User: The target is a peptidase C58 YopT-type domain-containing protein from Bradyrhizobium, possibly just one domain of it, and the binder is a nanobody.

Target sequence: MEEAGLEPAGEEKRFAFGKSSNVKSMVNEINEDGSNHLLSLYFAEGGAHTVATSASNGTTTLFDPNYGEFTVRSDPDQMASLLQSLANRYRNPNGQHLSTITTQRMQ

Starting nanobody: QVQLVESGGGLVQPRGSLRLSCAASGFLSSFLFVSWYRQAPGKEREMVSTIFIYGSSINYSDSVKGRFTISRDNAKNTVYLHMNSLKPEDTAVYYCNAFRGGERPWGQGTQVTVSS

Here is the predicted structure of the unmutated complex.
């Protein structure tokens, strides 16, 4: 039996990275149980990079092809800390400053 | 339930080429992404290349960039890794892995050996 594919659900949303209210709104969406998202990371220097998130059973996993897979509790503070840690990895040593994240729910 | 099967590994001379296949038992569109990893003896498994199914974003590790190409054929539910300009340090077991909402199916691996 073949399964249905994942499709974009709803509109792509845009969050300026670096303001705490924007980050909290974004992580609450990413942490919604049962949700899957594609995140596009946009850097001030230009360019974009795609990562994926999946939340289930009280944990959220983020997959970044450059840095691997990370699982945290679906807690706003833990998810925000993970995103900041990822931003730091792009900043040092690559000099890439994360400026905007877009999210696209997939279902 | 979804299974992944790698194939196409073998023994090849330096500067040779190989194409690996990762065949899925279901639709590729059911995955967020498919990745190739490799693990050489005594080393940790490392990501080689990733293709995101929606949007077609592609990523390569620095060690293979310019030499390897990832692609897919949705009609065959297969992801390929085209490996060119092979070097002895590319010798490893290559695994494909996919991500599908809470599931991380892995293939069994296919051996690539580059020797002179």
């Amino acid at each position: 039996m073949e399964e249905a594919g994942l499709e974009p659900a709803g509109e792509e949303k845009r969050f300026a990275f670096g303001k705490s209210s924007n980050v909290k709104s974004m992580v609450n969406e990413i942490n919604e149980d049962g949700s899957n998202h594609l995140l596009s990371l946009y850097f001030a220097e230009g360019g974009a990079h795609t990562v994926a998130t999946s939340a289930s059973n009280g944990t959220t996993t983020l997959f970044d092809p450059n840095y691997g897979e990370f699982t945290v509790r679906s807690d706003p503070d833990q998810m925000a800390s993970l995103l900041q840690s990822l931003a730091n990895r792009y900043r040092n040593p690559n000099g890439q400053h994360l400026s905007t994240i877009t999210t696209q729910r997939m279902q | 339930q979804v299974q992944l099967v790698e194939s196409g590994g073998g023994l090849v001379q330096p500067r040779g080429s190989l194409r690996l296949s990762c065949a899925a038992s279901g639709f590729l569109s059911s995955f967020l992404f498919v990745s190739w990893y490799r693990q050489a003896p005594g080393k940790e498994r490392e990501m080689v290349s990733t293709i995101f199914i929606y949007g077609s974003s592609i990523n390569y590790s620095d060690s293979v960039k310019g030499r390897f190409t990832i692609s897919r054929d949705n009609a065959k539910n297969t992801v390929y890794l085209h490996m060119n300009s092979l070097k002895p340090e590319d010798t490893a077991v290559y695994y494909c892995n996919a991500f599908r909402g809470g599931e991380r199916p892995w293939g069994q691996g296919t051996q690539v050996t580059v020797s002179s």

What is the site like?

Expert: Target strands supply the nonpolar Leu38, Val51, Ala52, Phe63 and Met106, alongside the polar Asn36, Thr50, Ser54 and Glu69. Target loops add Glu3, Leu6, Pro8, Pro65 and Asn66. Both chains are numbered sequentially, with no antibody scheme.

However believable they look, the structures and binding effects here are all computed, not measured. Each variant is compared with the reference, the best design so far.

User: What do the binder mutations Phe33Leu, Thr50Asp and Phe99Ser do together?

Expert: The variant ranks far worse. Spread over CDR1, CDR2 and CDR3, the original residues touch target Ala52 and Phe63, Pro65, and Ser54, respectively. Removing two rings and putting a charge beside proline may spoil that packing, but no reliable pose emerges to show it.

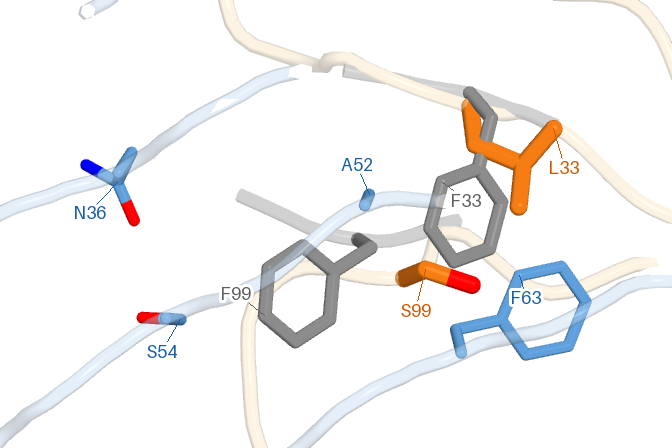
Phe33Leu and Phe99Ser are laid onto the earlier pose by target Asn36, Ala52, Ser54 and Phe63, with old side chains gray, new ones orange and target residues blue. Each close-up shows one of several predicted models, with close polar atoms joined by dashes; some don't hold up in repeat predictions, and the text doesn't count them.

User: And Thr50Met alone?

Expert: It is predicted to bind far worse. The binder's threonine rests against target Pro65, whereas the methionine variant cannot be placed with confidence. A long, flexible side chain may not fit where a short, branched one does.

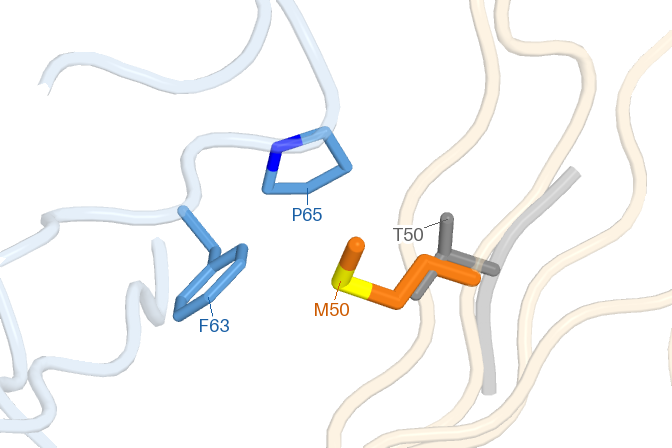
Thr50Met is shown with target Phe63 and Pro65.

User: What about Phe33Pro, Ser57Ile and Gly101Arg?

Expert: The predicted effect is strongly negative, and the new contacts are uncertain. Isoleucine lacks the hydroxyl with which CDR2 Ser57 can hydrogen-bond to target Thr50. Proline constrains CDR1, and arginine adds bulk where CDR3 grazes target Asn36 and Ser54. Any of these could contribute.

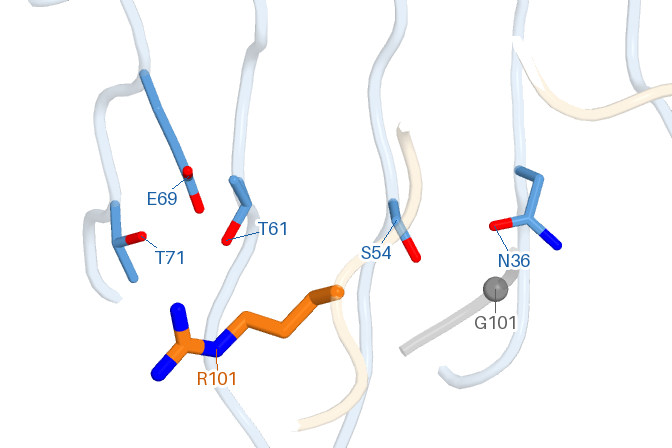
Gly101Arg is overlaid on the earlier pose near target Asn36, Ser54 and Glu69.

User: How do Phe27Asn, Leu32Arg and Phe33Asn fare?

Expert: They rank far worse, with no dependable pose. In the reference's CDR1, Phe27 meets target Glu2, Leu32 meets target Leu6, Asn36 and Met106, and Phe33 meets target Ala52 and Phe63. Making all three polar probably suits this largely nonpolar surface poorly.

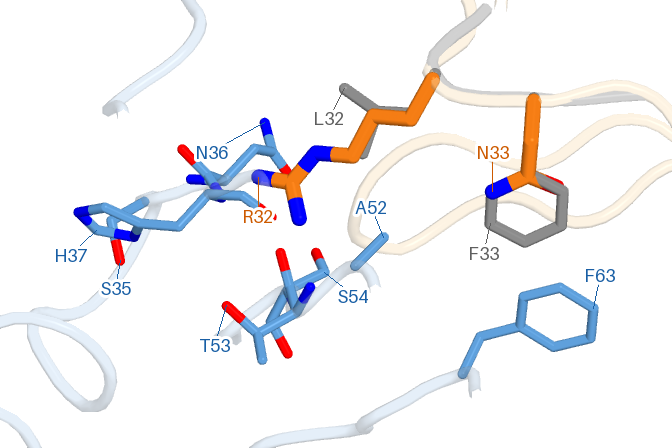
Leu32Arg and Phe33Asn are superimposed on the earlier pose beside target Asn36, Ala52 and Phe63.

User: What happens with Leu28Ile, Ser30Arg and Glu103Asp?

Expert: This variant is predicted to bind better and becomes the reference. CDR1 Ser30 only brushes target Ala4, Gly5 and Leu6, while the longer, positive arginine lies against target Glu3 and forms a salt bridge. Elsewhere, binder Leu32, Ile53 and Tyr54 gain contacts with target Ala52, Leu6 and Gln104, respectively.

Binder positions 28 and 103 make no lasting contact before or after, so the salt bridge is the likeliest explanation, though it is not tested separately. All three mutations carry forward.

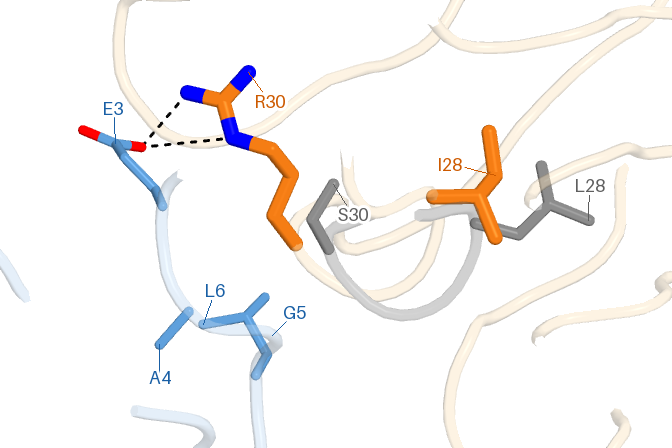
Ser30Arg and Leu28Ile appear with target Glu3, Ala4, Gly5 and Leu6.

User: What about Ser35Gly, Thr50Val and Tyr54Phe?

Expert: Together they rank far worse. Glycine gives up a faint contact with target Phe63, while valine still touches target Pro65. Without its hydroxyl, the CDR2 ring keeps target Pro8 and Met106 but trades Leu38 and Gln104 for Leu6 and Glu7. Binder Asn59 also switches its hydrogen bond from target Asn66 to His49. This suggests a less favorable seating of CDR2, with no single mutation clearly responsible.

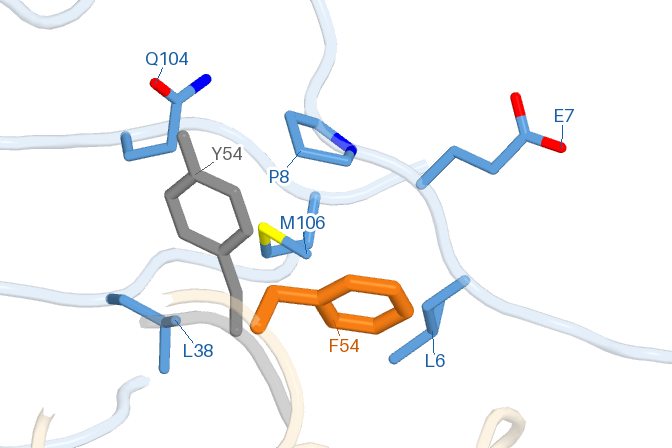
Tyr54Phe is shown among target Leu6, Glu7, Pro8, Leu38, Gln104 and Met106.

User: And Thr50Leu by itself?

Expert: The predicted effect is negative. Leucine keeps target Pro65 and also reaches Phe63, but binder Leu32, Ile53 and Tyr54 lose their recently gained contacts. As with methionine, extra bulk here may disturb the surrounding fit.

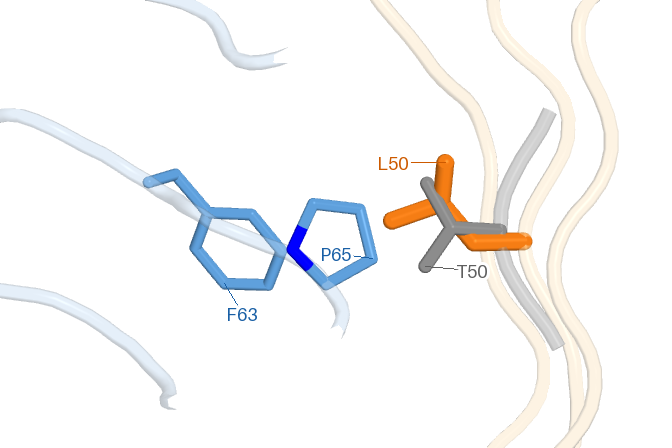
Thr50Leu is drawn beside target Phe63 and Pro65.

User: How about Ser29Asn, Phe52Tyr and Tyr54Gln?

Expert: Predicted binding is far worse, and the placement is unresolved. In the reference, Ser29 makes a backbone-to-backbone hydrogen bond with target Leu6, which asparagine could in principle keep. CDR2 Phe52 covers target Leu38, Thr50, Val51, Ala52 and Pro65, where an added hydroxyl might be costly to bury. Glutamine also removes the ring facing target Pro8 and Met106.

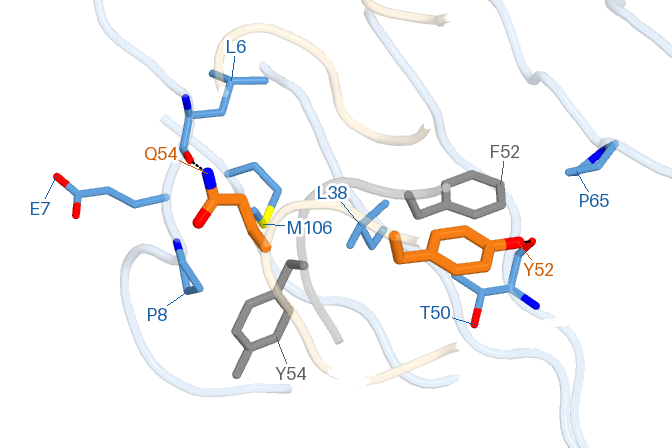
Phe52Tyr and Tyr54Gln appear with target Pro8, Leu38, Thr50, Pro65 and Met106.

User: What do Arg30Asn, Tyr54Val and Gly101Leu do?

Expert: The variant ranks far worse and yields no trustworthy pose. Neutral asparagine cannot keep the salt bridge to target Glu3, and valine has much less reach than tyrosine. The backbone of binder Gly101 hydrogen-bonds to target Ser54 in the reference, an arrangement leucine might disturb.

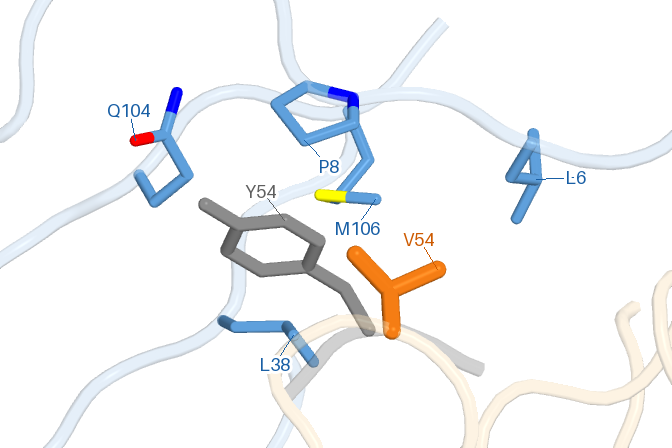
Tyr54Val is shown with target Leu6, Pro8, Leu38, Gln104 and Met106.

User: What does Phe52Leu do alone?

Expert: It is predicted to bind worse. Leucine retains target Pro65 and picks up Phe63, but leaves Leu38, Thr50, Val51 and Ala52. Binder Leu32 also exchanges target Ala52 and Met106 for Ser54. Being hydrophobic seems insufficient here, since the broad ring spans a surface that leucine only partly covers.

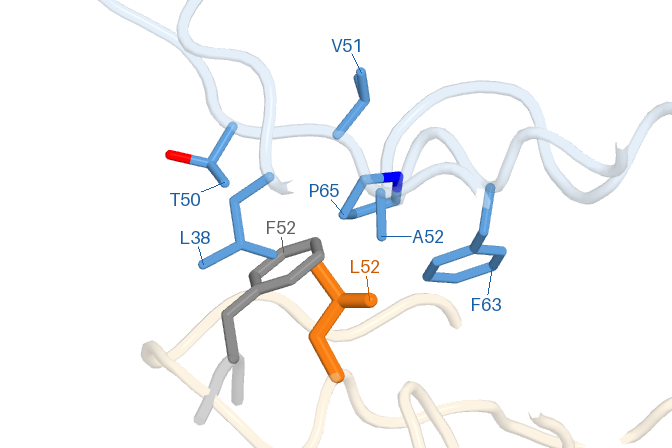
Phe52Leu is drawn among target Leu38, Thr50, Val51, Ala52, Phe63 and Pro65.

User: And Tyr54Trp?

Expert: That ranks worse. Tryptophan stays on target Pro8 and Met106 but loses Leu38 and Gln104. Binder Ile53 leaves target Leu6, and binder Asn59 loses its hydrogen bond to target Asn66. The larger ring system apparently cannot settle as tyrosine does.

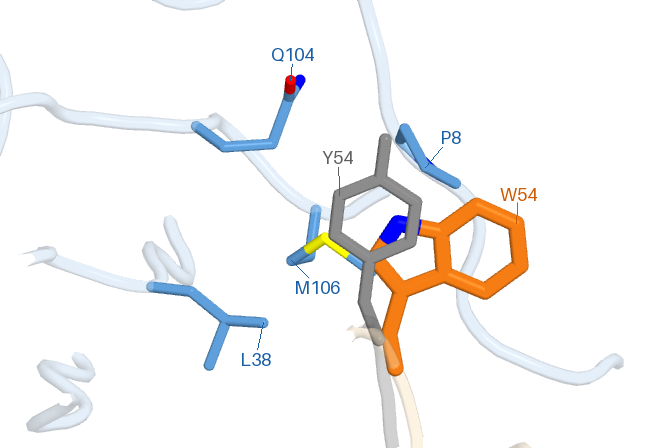
Tyr54Trp appears beside target Pro8, Leu38, Gln104 and Met106.

User: What about Arg30Phe, Phe31Pro and Phe99Leu?

Expert: Their predicted effect is strongly negative, with no reliable view of the new interface. The charge paired with target Glu3 disappears, as does the CDR3 ring lying on target Ser54 and Thr61. Binder Phe31 only skims target Leu6, but proline could reshape CDR1.

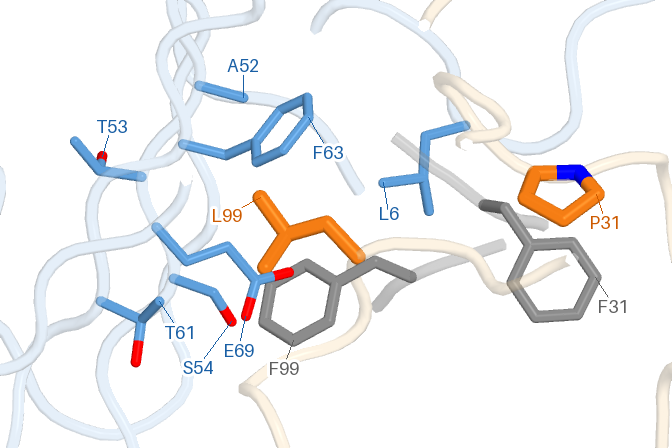
Phe99Leu and Phe31Pro are shown with target Leu6, Ser54, Thr61 and Phe63.

User: How do Phe33Met, Phe99Gln and Arg104Tyr compare?

Expert: They rank far worse. Two rings that lie on the target's strands become flexible chains, and tyrosine cannot replace the salt bridge from CDR3 Arg104 to target Glu69. The pose is too uncertain to tell which loss matters.

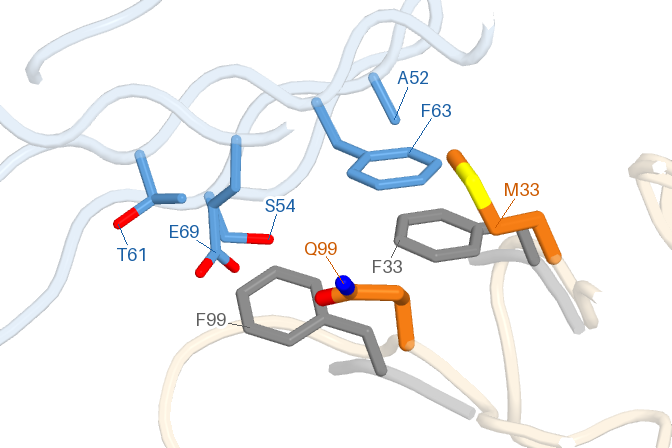
Phe33Met and Phe99Gln appear near target Ala52, Ser54, Thr61, Phe63 and Glu69.

User: And Leu32Phe, Tyr54Phe and Gly101Ser?

Expert: This combination is predicted to bind far worse and has no convincing placement. A ring may crowd the space that binder Leu32 fills among target Leu6, Asn36, Ala52 and Met106. Losing the tyrosine hydroxyl, or glycine's flexibility beside target Ser54, could also count.

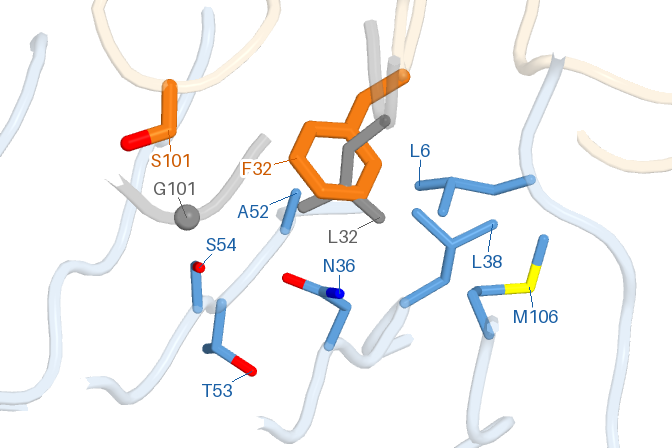
Leu32Phe and Gly101Ser are drawn with target Leu6, Asn36, Ala52, Ser54 and Met106.

User: What does Gly102Ser do?

Expert: It ranks better and is kept in the new reference. Neither residue at this CDR3 position touches the target consistently, so the contacts do not explain the gain. Serine might restrict the loop's motion, but that is conjecture.

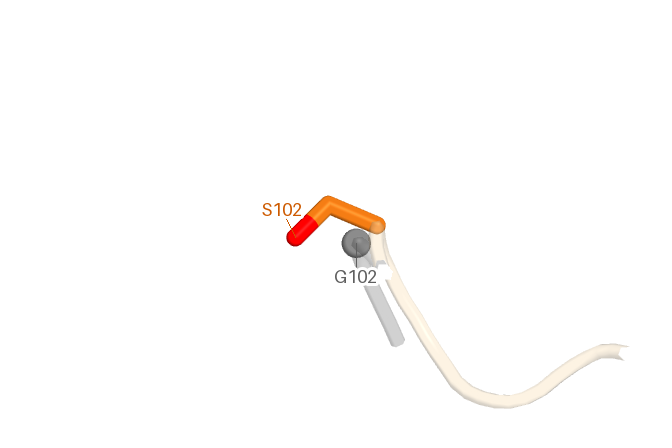
Gly102Ser is shown with no target residue near enough to draw.

User: What does Phe52Leu do in this background?

Expert: The predicted effect is strongly negative. Here phenylalanine touches target Thr50, Val51, Ala52 and Pro65, while leucine reaches only target Leu38 and Thr50. Binder Tyr54 and Ser57 lose some packing too. Leucine settles differently this time, yet again seems too small to span the patch.

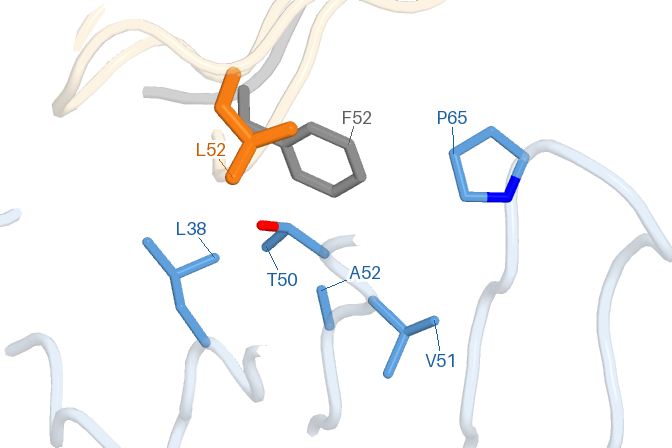
Phe52Leu appears with target Leu38, Thr50, Val51, Ala52 and Pro65.

User: What about Phe33Ala, Gly55Asp and Ser56Gly?

Expert: The variant is predicted to bind better, and all three mutations enter the reference. Alanine keeps target Phe63 but releases Ala52. Binder Phe99 now reaches that Ala52, binder Phe52 gains target Phe63, and binder Leu32 gains target Leu38, although binder Tyr54 loses target Gln104.

In CDR2, Asp55 just grazes target Thr50, and position 56 still makes no stable contact. Alanine may let its neighbors close in, or the relocated glycine may reshape CDR2; the effects cannot be separated.

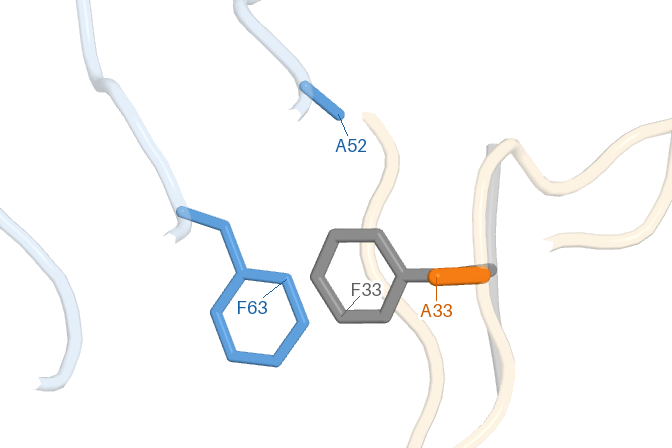
Phe33Ala is drawn beside target Ala52 and Phe63.

User: How do Phe52Leu, Ser57Lys and Phe99Leu fare?

Expert: They rank far worse. Binder Leu52 loses target Leu38 and Val51, and binder Lys57 hydrogen-bonds to target His49 instead of Thr50. Binder Leu99 keeps target Ala52, Ser54 and Thr61 but loses Thr53, Phe63 and Glu69. Binder Met47 and Thr50 also leave target Pro65. New hydrogen bonds elsewhere apparently fail to offset the thinner packing.

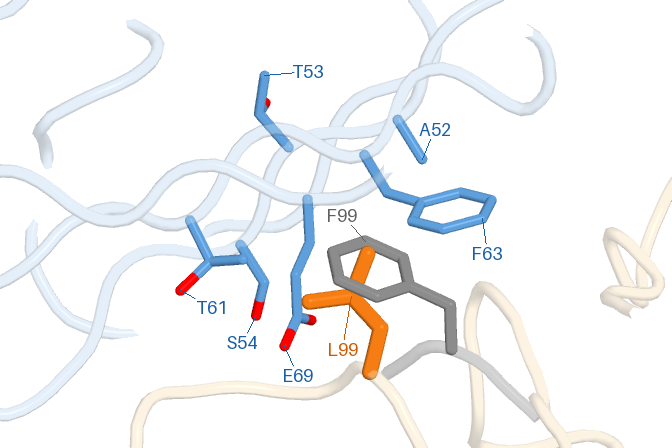
Phe99Leu is shown among target Ala52, Thr53, Ser54, Thr61, Phe63 and Glu69.

User: Which design is best overall?

Expert: The one carrying Leu28Ile, Ser30Arg, Phe33Ala, Gly55Asp, Ser56Gly, Gly102Ser and Glu103Asp. It ranks far better than the start, and its interface is predicted with confidence.

Final nanobody: QVQLVESGGGLVQPRGSLRLSCAASGFISRFLAVSWYRQAPGKEREMVSTIFIYDGSINYSDSVKGRFTISRDNAKNTVYLHMNSLKPEDTAVYYCNAFRGSDRPWGQGTQVTVSS

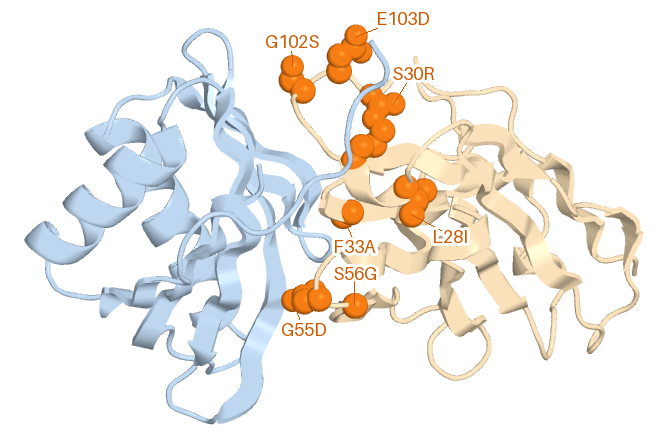
The whole final complex has the target in pale blue, the binder in pale orange and side chains that differ from the start as orange spheres.

User: What does this target want from a binder?

Expert: The predictions favor closely fitted nonpolar packing across its strands. On the binder, that means phenylalanine at 52 over target Leu38, Val51, Phe63 and Pro65, and tyrosine at 54 against target Pro8, Leu38 and Met106. Position 50 favors compact threonine beside target Phe63 and Pro65. Single mutations support each choice. Binder Leu32 and Phe99 also pack broadly, though they are changed only in combinations.

Around this core, the favored design pairs Arg30 with target Glu3. It keeps hydrogen bonds from the Ser29 backbone, Ser57 and Asn59 to target Leu6, Thr50 and Asn66, respectively. Binder position 33 can be as small as alanine, at least alongside the CDR2 mutations, and serine is preferred to glycine at 102.

The predictions argue against longer side chains at binder position 50, leucine at 52 and tryptophan at 54. Less directly, they disfavor making the core polar or replacing binder Gly101. They favor side chains that preserve their neighbors' contacts over those that merely add bulk.